# Substitutions in a nanobody against a DUF6318 protein

The target is a DUF6318 domain-containing protein from Micrococcaceae.

Target sequence: MPKMPAKAKKHDLEGAAEFTKYYFELIEYTSVTNESKPISKVSSSDCELCDEAIIEPAKHNKEKGGWNTGGAFDLSISSAQKEGPDEVWVSFTYLQAGGQVYDPDKTVRTTLEETSTPVVGSFFLGWKDGWRVNSVEFPES

Starting nanobody, numbered sequentially along the chain: QVQLQESGGGLVQAGGSLRLSCAASGNLDSTALMGWYRQAPGKEREFVAAITIFLMPDYADSVKGRFTISRDNAKNTVYLQMNSLKPEDTAVYYCASGNGRYWGQGTQVTVSS

Predicted complex (target, then binder):
Amino acid sequence: MPKMPAKAKKHDLEGAAEFTKYYFELIEYTSVTNESKPISKVSSSDCELCDEAIIEPAKHNKEKGGWNTGGAFDLSISSAQKEGPDEVWVSFTYLQAGGQVYDPDKTVRTTLEETSTPVVGSFFLGWKDGWRVNSVEFPES
Amino acid sequence: QVQLQESGGGLVQAGGSLRLSCAASGNLDSTALMGWYRQAPGKEREFVAAITIFLMPDYADSVKGRFTISRDNAKNTVYLQMNSLKPEDTAVYYCASGNGRYWGQGTQVTVSS
């Protein structure tokens, strides 16, 4: 399980950027293990995308007993911008590696495809005794 | 609002392959979970496969090992590669997002024996 680095615990723009990198490590950890509790602790309950795209799928898959490999992120932070003393927008691009999906008997069920084009997105972070993801935004396609 | 446009359906012999596509309009956050359902005549609509924006897939047991779901986030498009098709796979295939909140018009897949 990824540990939060000391820099990500700082209440400043560098801390927000480092927390974003840490959050992506938690996304990968969650997709590989289907253990959603660590990422839930740093996600706002109001973050619908966090629930729909990460937490609830992991809970569902955990009940089925399978696991994945791969899915590592190649993340680049584009900017971090204050909205207030406790609120920061962090913008990024990422690529995601492919991997394998396993059934409980360790047979490979299918292959995860990798991304070929960087995805652009942003986190809206809030601070309350540490950073949390309040929402995830992507540009219109 | 999200609009979903399916393509790629058709007629194929058993053992053959088809690839379905579903292009979504709107932000990726509106299509954070996209997938496919199918409905054969006289049957209820059933889950086939889904994939999240972070590429976490899920499959119905009946299609595991034969179907592969994928997505291209840059195009906001989801694909279903269907291999080793069986007559039992004959159905209208629907693209869906938001856990079934938004639906496409459907595309017919017919597998002849």

All structures and outcomes here are computed predictions, judged at the interface rather than measured.

## Step 1: L28K, I53L and L55P

Together, L28K, I53L and L55P score below the starting design, which remains the reference for comparison. Originally, Leu28 in CDR1 and Ile53 in CDR2 rest against target Phe138, while Leu55 meets target Gln96. The variant cannot be placed reliably. Added charge, altered branching or proline's rigid backbone could each be responsible.

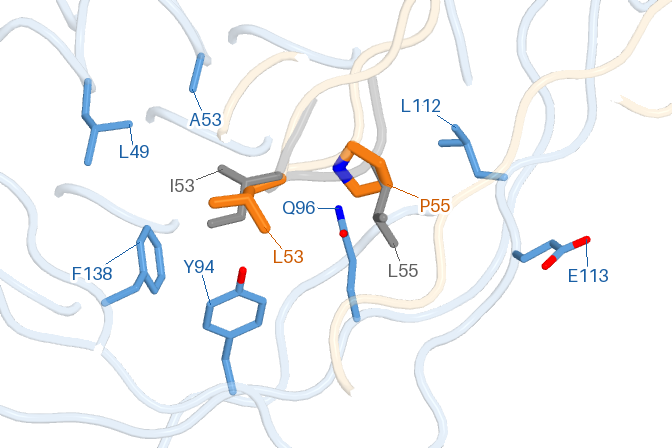
I53L and L55P near target Tyr94, Gln96 and Phe138, with old side chains gray, new ones orange and target residues blue. Here and below, any dashes link polar atoms that lie close in one sampled model; the text goes by what most predictions agree on, which may be fewer bonds.

## Step 2: M56W

M56W is predicted to be harmless but offers no gain, so it is not kept. In CDR2, Met56 touches target Ser31, Pro57 and Ala58. Tryptophan hydrogen-bonds to that serine and reaches target Asn68, Val101 and Leu112, while binder Leu55 leaves target Gln96. The larger ring seems to trade one set of contacts for another.

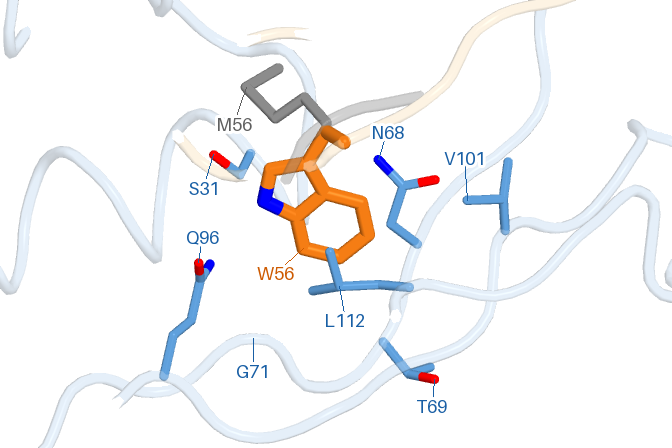
M56W with target Ser31, Asn68, Val101 and Leu112.

## Step 3: N27Q, F54H and N99V

Combining N27Q, F54H and N99V is predicted to weaken binding greatly. In the reference, Phe54 of CDR2 sits among target Ile27, Leu49, Ala53, Ile54, Phe73 and Tyr94. Binder Asn27 meets target Glu140, and Asn99 in CDR3 grazes target Glu52. The variant has no dependable placement. Polar histidine probably suits the hydrophobic pocket poorly, though its effect is not isolated.

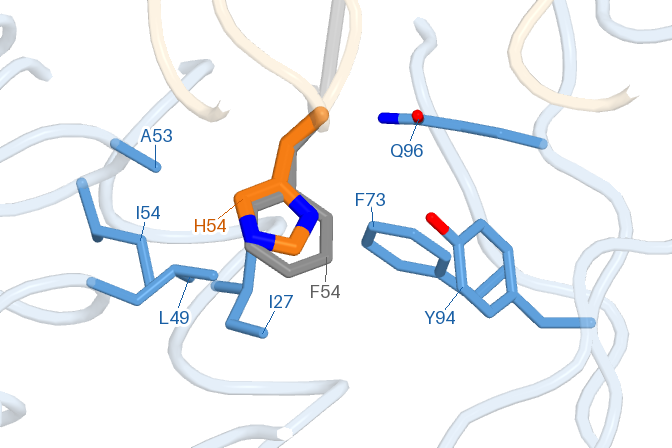
F54H, laid onto the earlier design's pose, among target Ile27, Ile54, Phe73 and Tyr94.

## Step 4: A32L and I53T

The pair A32L and I53T is far inferior by the score. Before the change, Ala32 in CDR1 lies against target Leu49 and Glu52, and binder Ile53 against target Phe138. Afterward, the binding geometry is uncertain. Leucine may crowd the target helix, or threonine may offer the aromatic ring too little nonpolar surface.

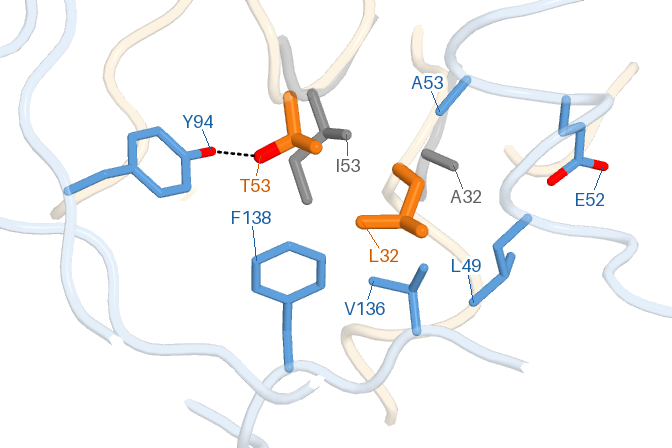
A32L and I53T near target Leu49, Glu52 and Phe138.

## Step 5: L28R, D29S and D58N

L28R, D29S and D58N are jointly predicted to strengthen binding, and this design becomes the reference. In CDR1, Asp29 sits near another negative charge, target Glu137. Serine instead hydrogen-bonds to that glutamate and to the backbone of target Phe138. Binder Arg28 retains leucine's contact with Phe138, while Asn58 in CDR2 still touches target His60 but gives up a hydrogen bond to it and a salt bridge to target Lys64. Relief of repulsion is a plausible source of the gain, although the credit belongs to the group.

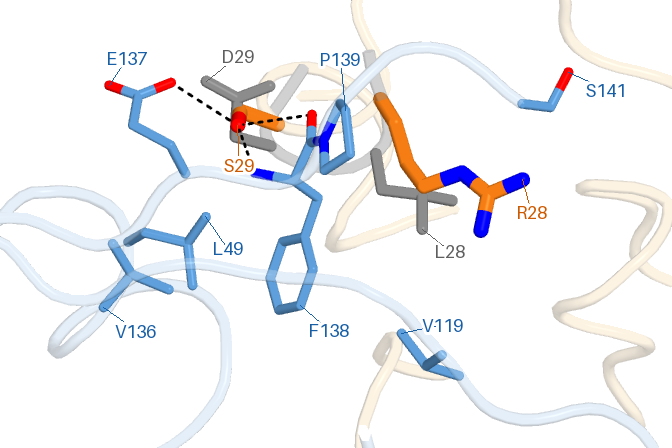
D29S and L28R beside target Glu137, Phe138 and Pro139.

## Step 6: R28L and Y59E

With R28L and Y59E, the design scores level with the reference, which stays. Either residue at binder position 28 touches target Phe138. In CDR2, Glu59 swaps tyrosine's hydrogen bond to target Thr110 for a salt bridge to target Arg109. Other polar contacts appear, but binder Ser29 loses its bond to target Glu137, so gains and losses may cancel.

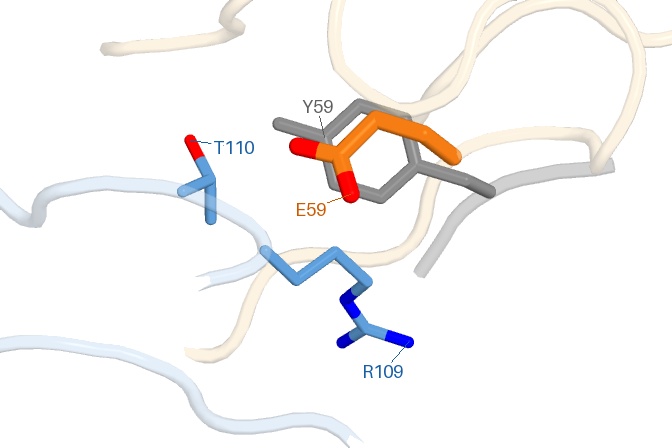
Y59E with target Arg109 and Thr110.

## Step 7: L33M

L33M leaves predicted binding about the same and is not carried forward. Leu33 in CDR1 only brushes target Glu52, whereas methionine reaches target Pro57. That nonpolar contact apparently adds little.

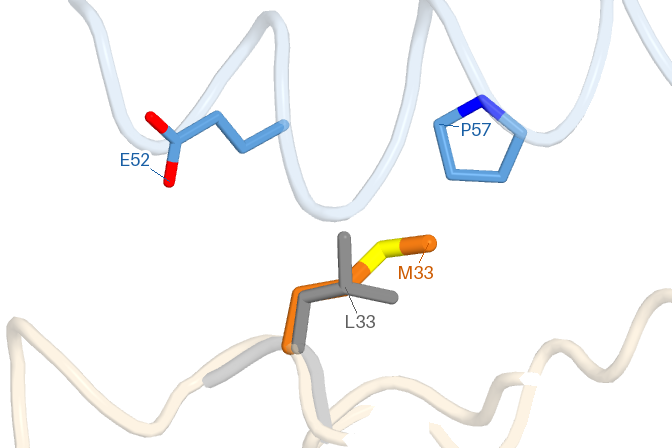
L33M near target Glu52 and Pro57.

## Step 8: G26I and T52L

G26I with T52L is predicted to destabilize the complex severely. In the reference, Thr52 of CDR2 fits against target Ala53 and Pro57 and hydrogen-bonds to the alanine's backbone, while Gly26 in CDR1 skims target Glu140. No reliable arrangement emerges for the variant. Leucine lacks the bonding hydroxyl and isoleucine restricts the loop more than glycine does, so either could be at fault.

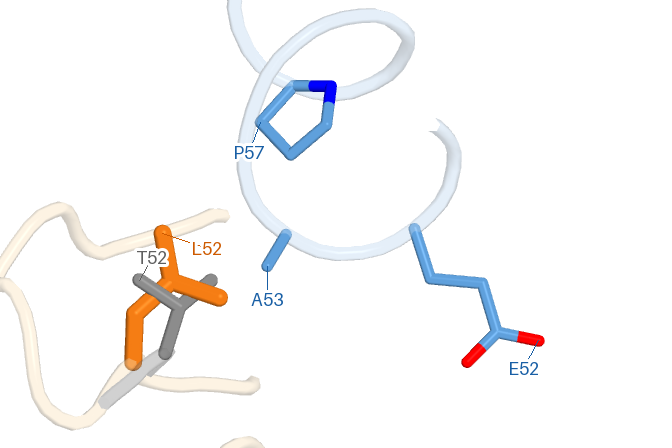
T52L beside target Glu52, Ala53 and Pro57.

## Step 9: F54L and R101F

The variant carrying F54L and R101F scores far below the reference. Arg101 in CDR3 has no consistent partner in this reference, whereas binder Phe54 nestles among the target aromatics Phe24, Phe73, Tyr94 and Phe138. The variant's position is unresolved. Leucine is hydrophobic but may not fill the space of a flat ring, and R101F could also contribute.

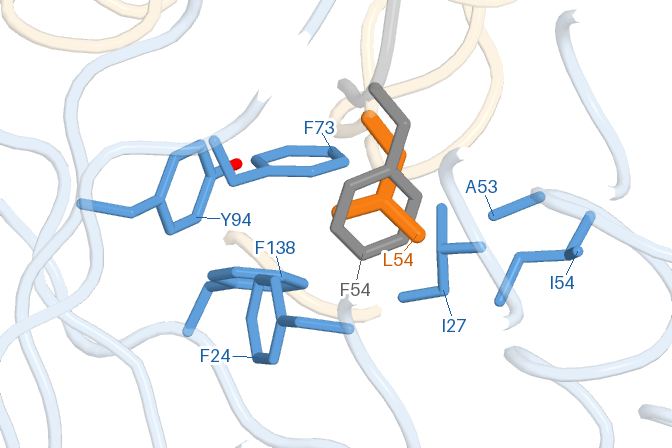
F54L among target Phe24, Phe73, Tyr94 and Phe138.

## Step 10: N58T

On its own, N58T scores above the reference and is carried forward. Binder Asn58 touches target His60, and threonine keeps that contact while adding target Pro57. Its methyl group probably suits the nonpolar proline ring better than an amide does.

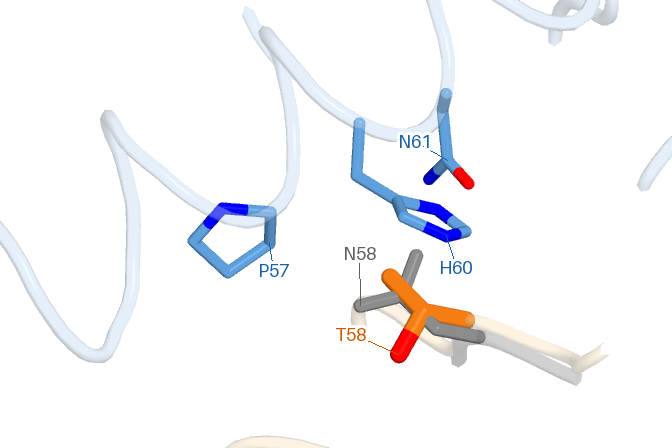
N58T with target Pro57, His60 and Asn61.

## Step 11: P57K and R101I

P57K plus R101I is predicted to be very harmful. In CDR2, Lys57 preserves the backbone hydrogen bond to target Asn61 but loses proline's contacts with target Val101 and Leu112. Binder Arg101 forms a salt bridge with target Glu52 in the current reference, while isoleucine finds no lasting partner. Either loss may matter.

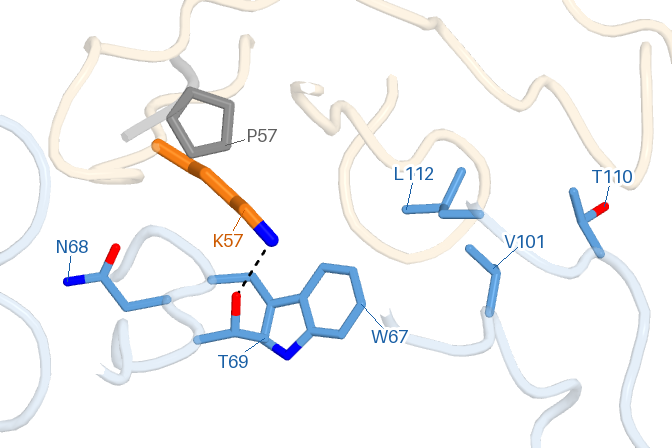
P57K near target Trp67, Val101 and Leu112.

## Step 12: L33G, L55I and T58I

By the score, the combination of L33G, L55I and T58I is inferior. Binder Ile55 still meets target Gln96, binder Ile58 still meets target Pro57 and His60, and Gly33 gains a backbone hydrogen bond to target Glu52. Binder Thr52 loses touch with target Pro57, but the contacts do not clearly explain the decline.

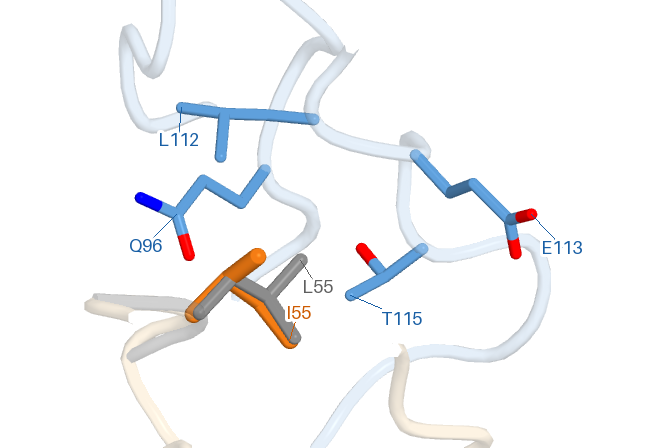
L55I beside target Gln96, Leu112 and Glu113.

## Step 13: N27S, S29L and F54I

Predicted binding weakens sharply with N27S, S29L and F54I. In the reference, the backbone of binder Asn27 bonds to target Glu140, Ser29 bonds to target Glu137 and Phe138, and Phe54 occupies the pocket. The variant has no trustworthy pose. Losing the serine hydroxyl, the aromatic ring or both is a likely cause.

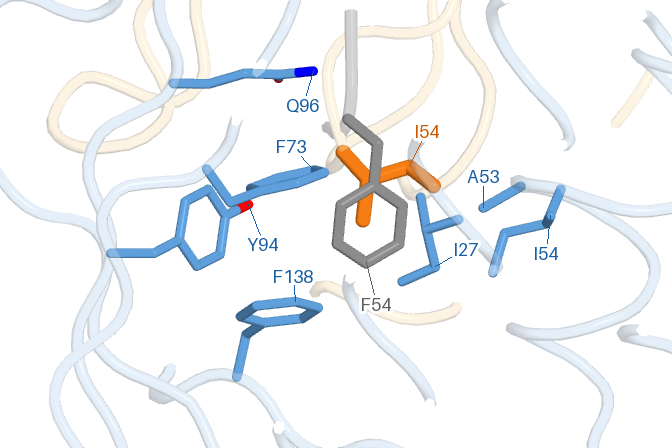
F54I among target Ile27, Phe73, Tyr94 and Phe138.

## Step 14: N99R

N99R is predicted to be neutral, leaving the reference in place. Where binder Asn99 grazes target Glu52, arginine lies against it and forms a salt bridge with target Asp51. The charge suits this acidic patch, but the cost of ordering and desolvating a long side chain may offset the benefit.

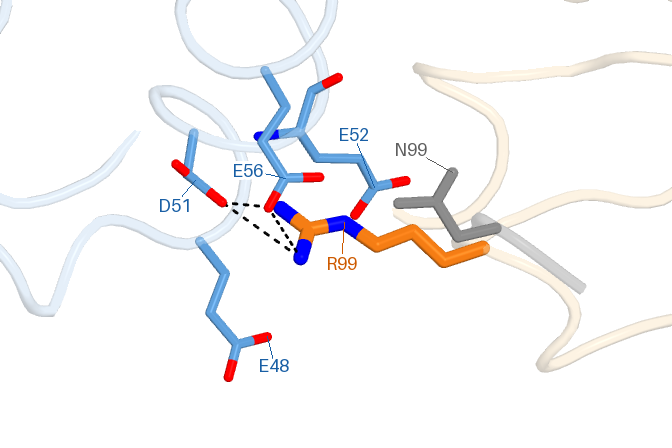
N99R near target Asp51 and Glu52.

## Step 15: S29W, T52I and G98N

S29W, T52I and G98N together score far below the reference. The hydroxyls of binder Ser29 and Thr52, residues that bond to target Glu137 and Ala53 respectively, give way to bulkier nonpolar groups. Gly98 in CDR3, lightly touching target Glu52, gains a side chain. With no credible placement for the variant, lost bonds and crowding remain inferences.

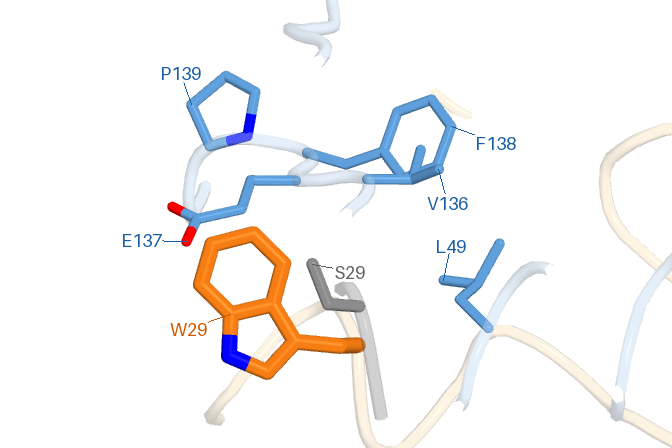
S29W beside target Glu137, Phe138 and Pro139.

## Step 16: S30A and L33A

S30A and L33A are predicted to be helpful as a pair, and both enter the reference. Neither serine nor alanine at CDR1 position 30 holds a target contact, while Ala33 settles against target Glu52 more fully than leucine does. Smaller side chains might let the loop sit more comfortably, but the contacts explain little.

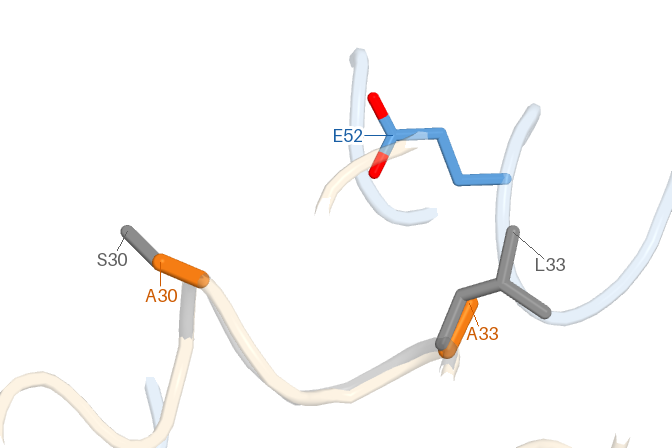
L33A and S30A with target Glu52.

## Step 17: N99L

N99L scores about even with the reference and is not adopted. Asparagine and leucine both lie against target Glu52, suggesting that this CDR3 position cares little about polarity.

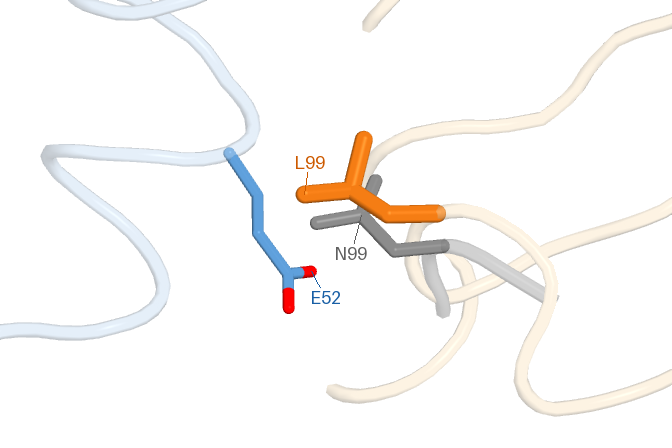
N99L beside target Glu52.

## Step 18: A32N and Y59Q

A32N with Y59Q is predicted to be harmless, without displacing the reference. Binder Asn32 keeps alanine's contact with target Leu49 and adds a hydrogen bond to target Glu52, which loses its contacts with binder Ala33 and Arg101. Binder Gln59 touches target Arg109 in place of a backbone bond to target His60. These exchanges appear to balance.

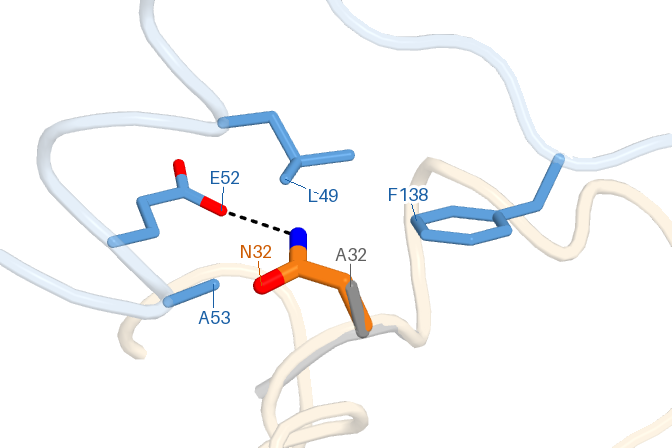
A32N near target Leu49, Glu52 and Ala53.

## The resulting design

The best design comes from step 16. It carries L28R, D29S, S30A, L33A and D58T, and scores far above the start with a confidently predicted interface.

Final sequence: QVQLQESGGGLVQAGGSLRLSCAASGNRSATAAMGWYRQAPGKEREFVAAITIFLMPTYADSVKGRFTISRDNAKNTVYLQMNSLKPEDTAVYYCASGNGRYWGQGTQVTVSS

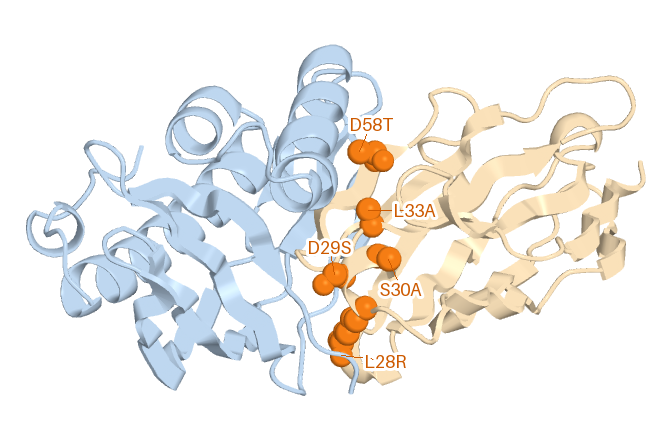
The whole final complex, with the target pale blue, the binder pale orange and side chains that differ from the start as orange spheres.

## What this target wants from a binder

The predictions favor an interface centered on CDR2. Binder Phe54 supplies an aromatic ring for the hydrophobic pocket, Thr52 a small hydroxyl-bearing side chain for the backbone of target Ala53, and Ile53 a nonpolar surface for target Phe138. Binder Pro57 covers target Val101 and Leu112. Every variant replacing one of these scores lower, though always alongside other substitutions. Threonine over asparagine at binder position 58, against target Pro57 and His60, is the only gain isolated to a single change.

In CDR1, the predictions favor serine at position 29 beside target Glu137, with alanines at 30 and 33 as a pair. Binder positions 28, 56, 59 and 99 appear more tolerant, and extra salt bridges from 59 or 99 bring no clear reward. The models argue against a negative charge at position 29, bulky nonpolar groups at 29 or 52, and giving up the phenyl ring at 54.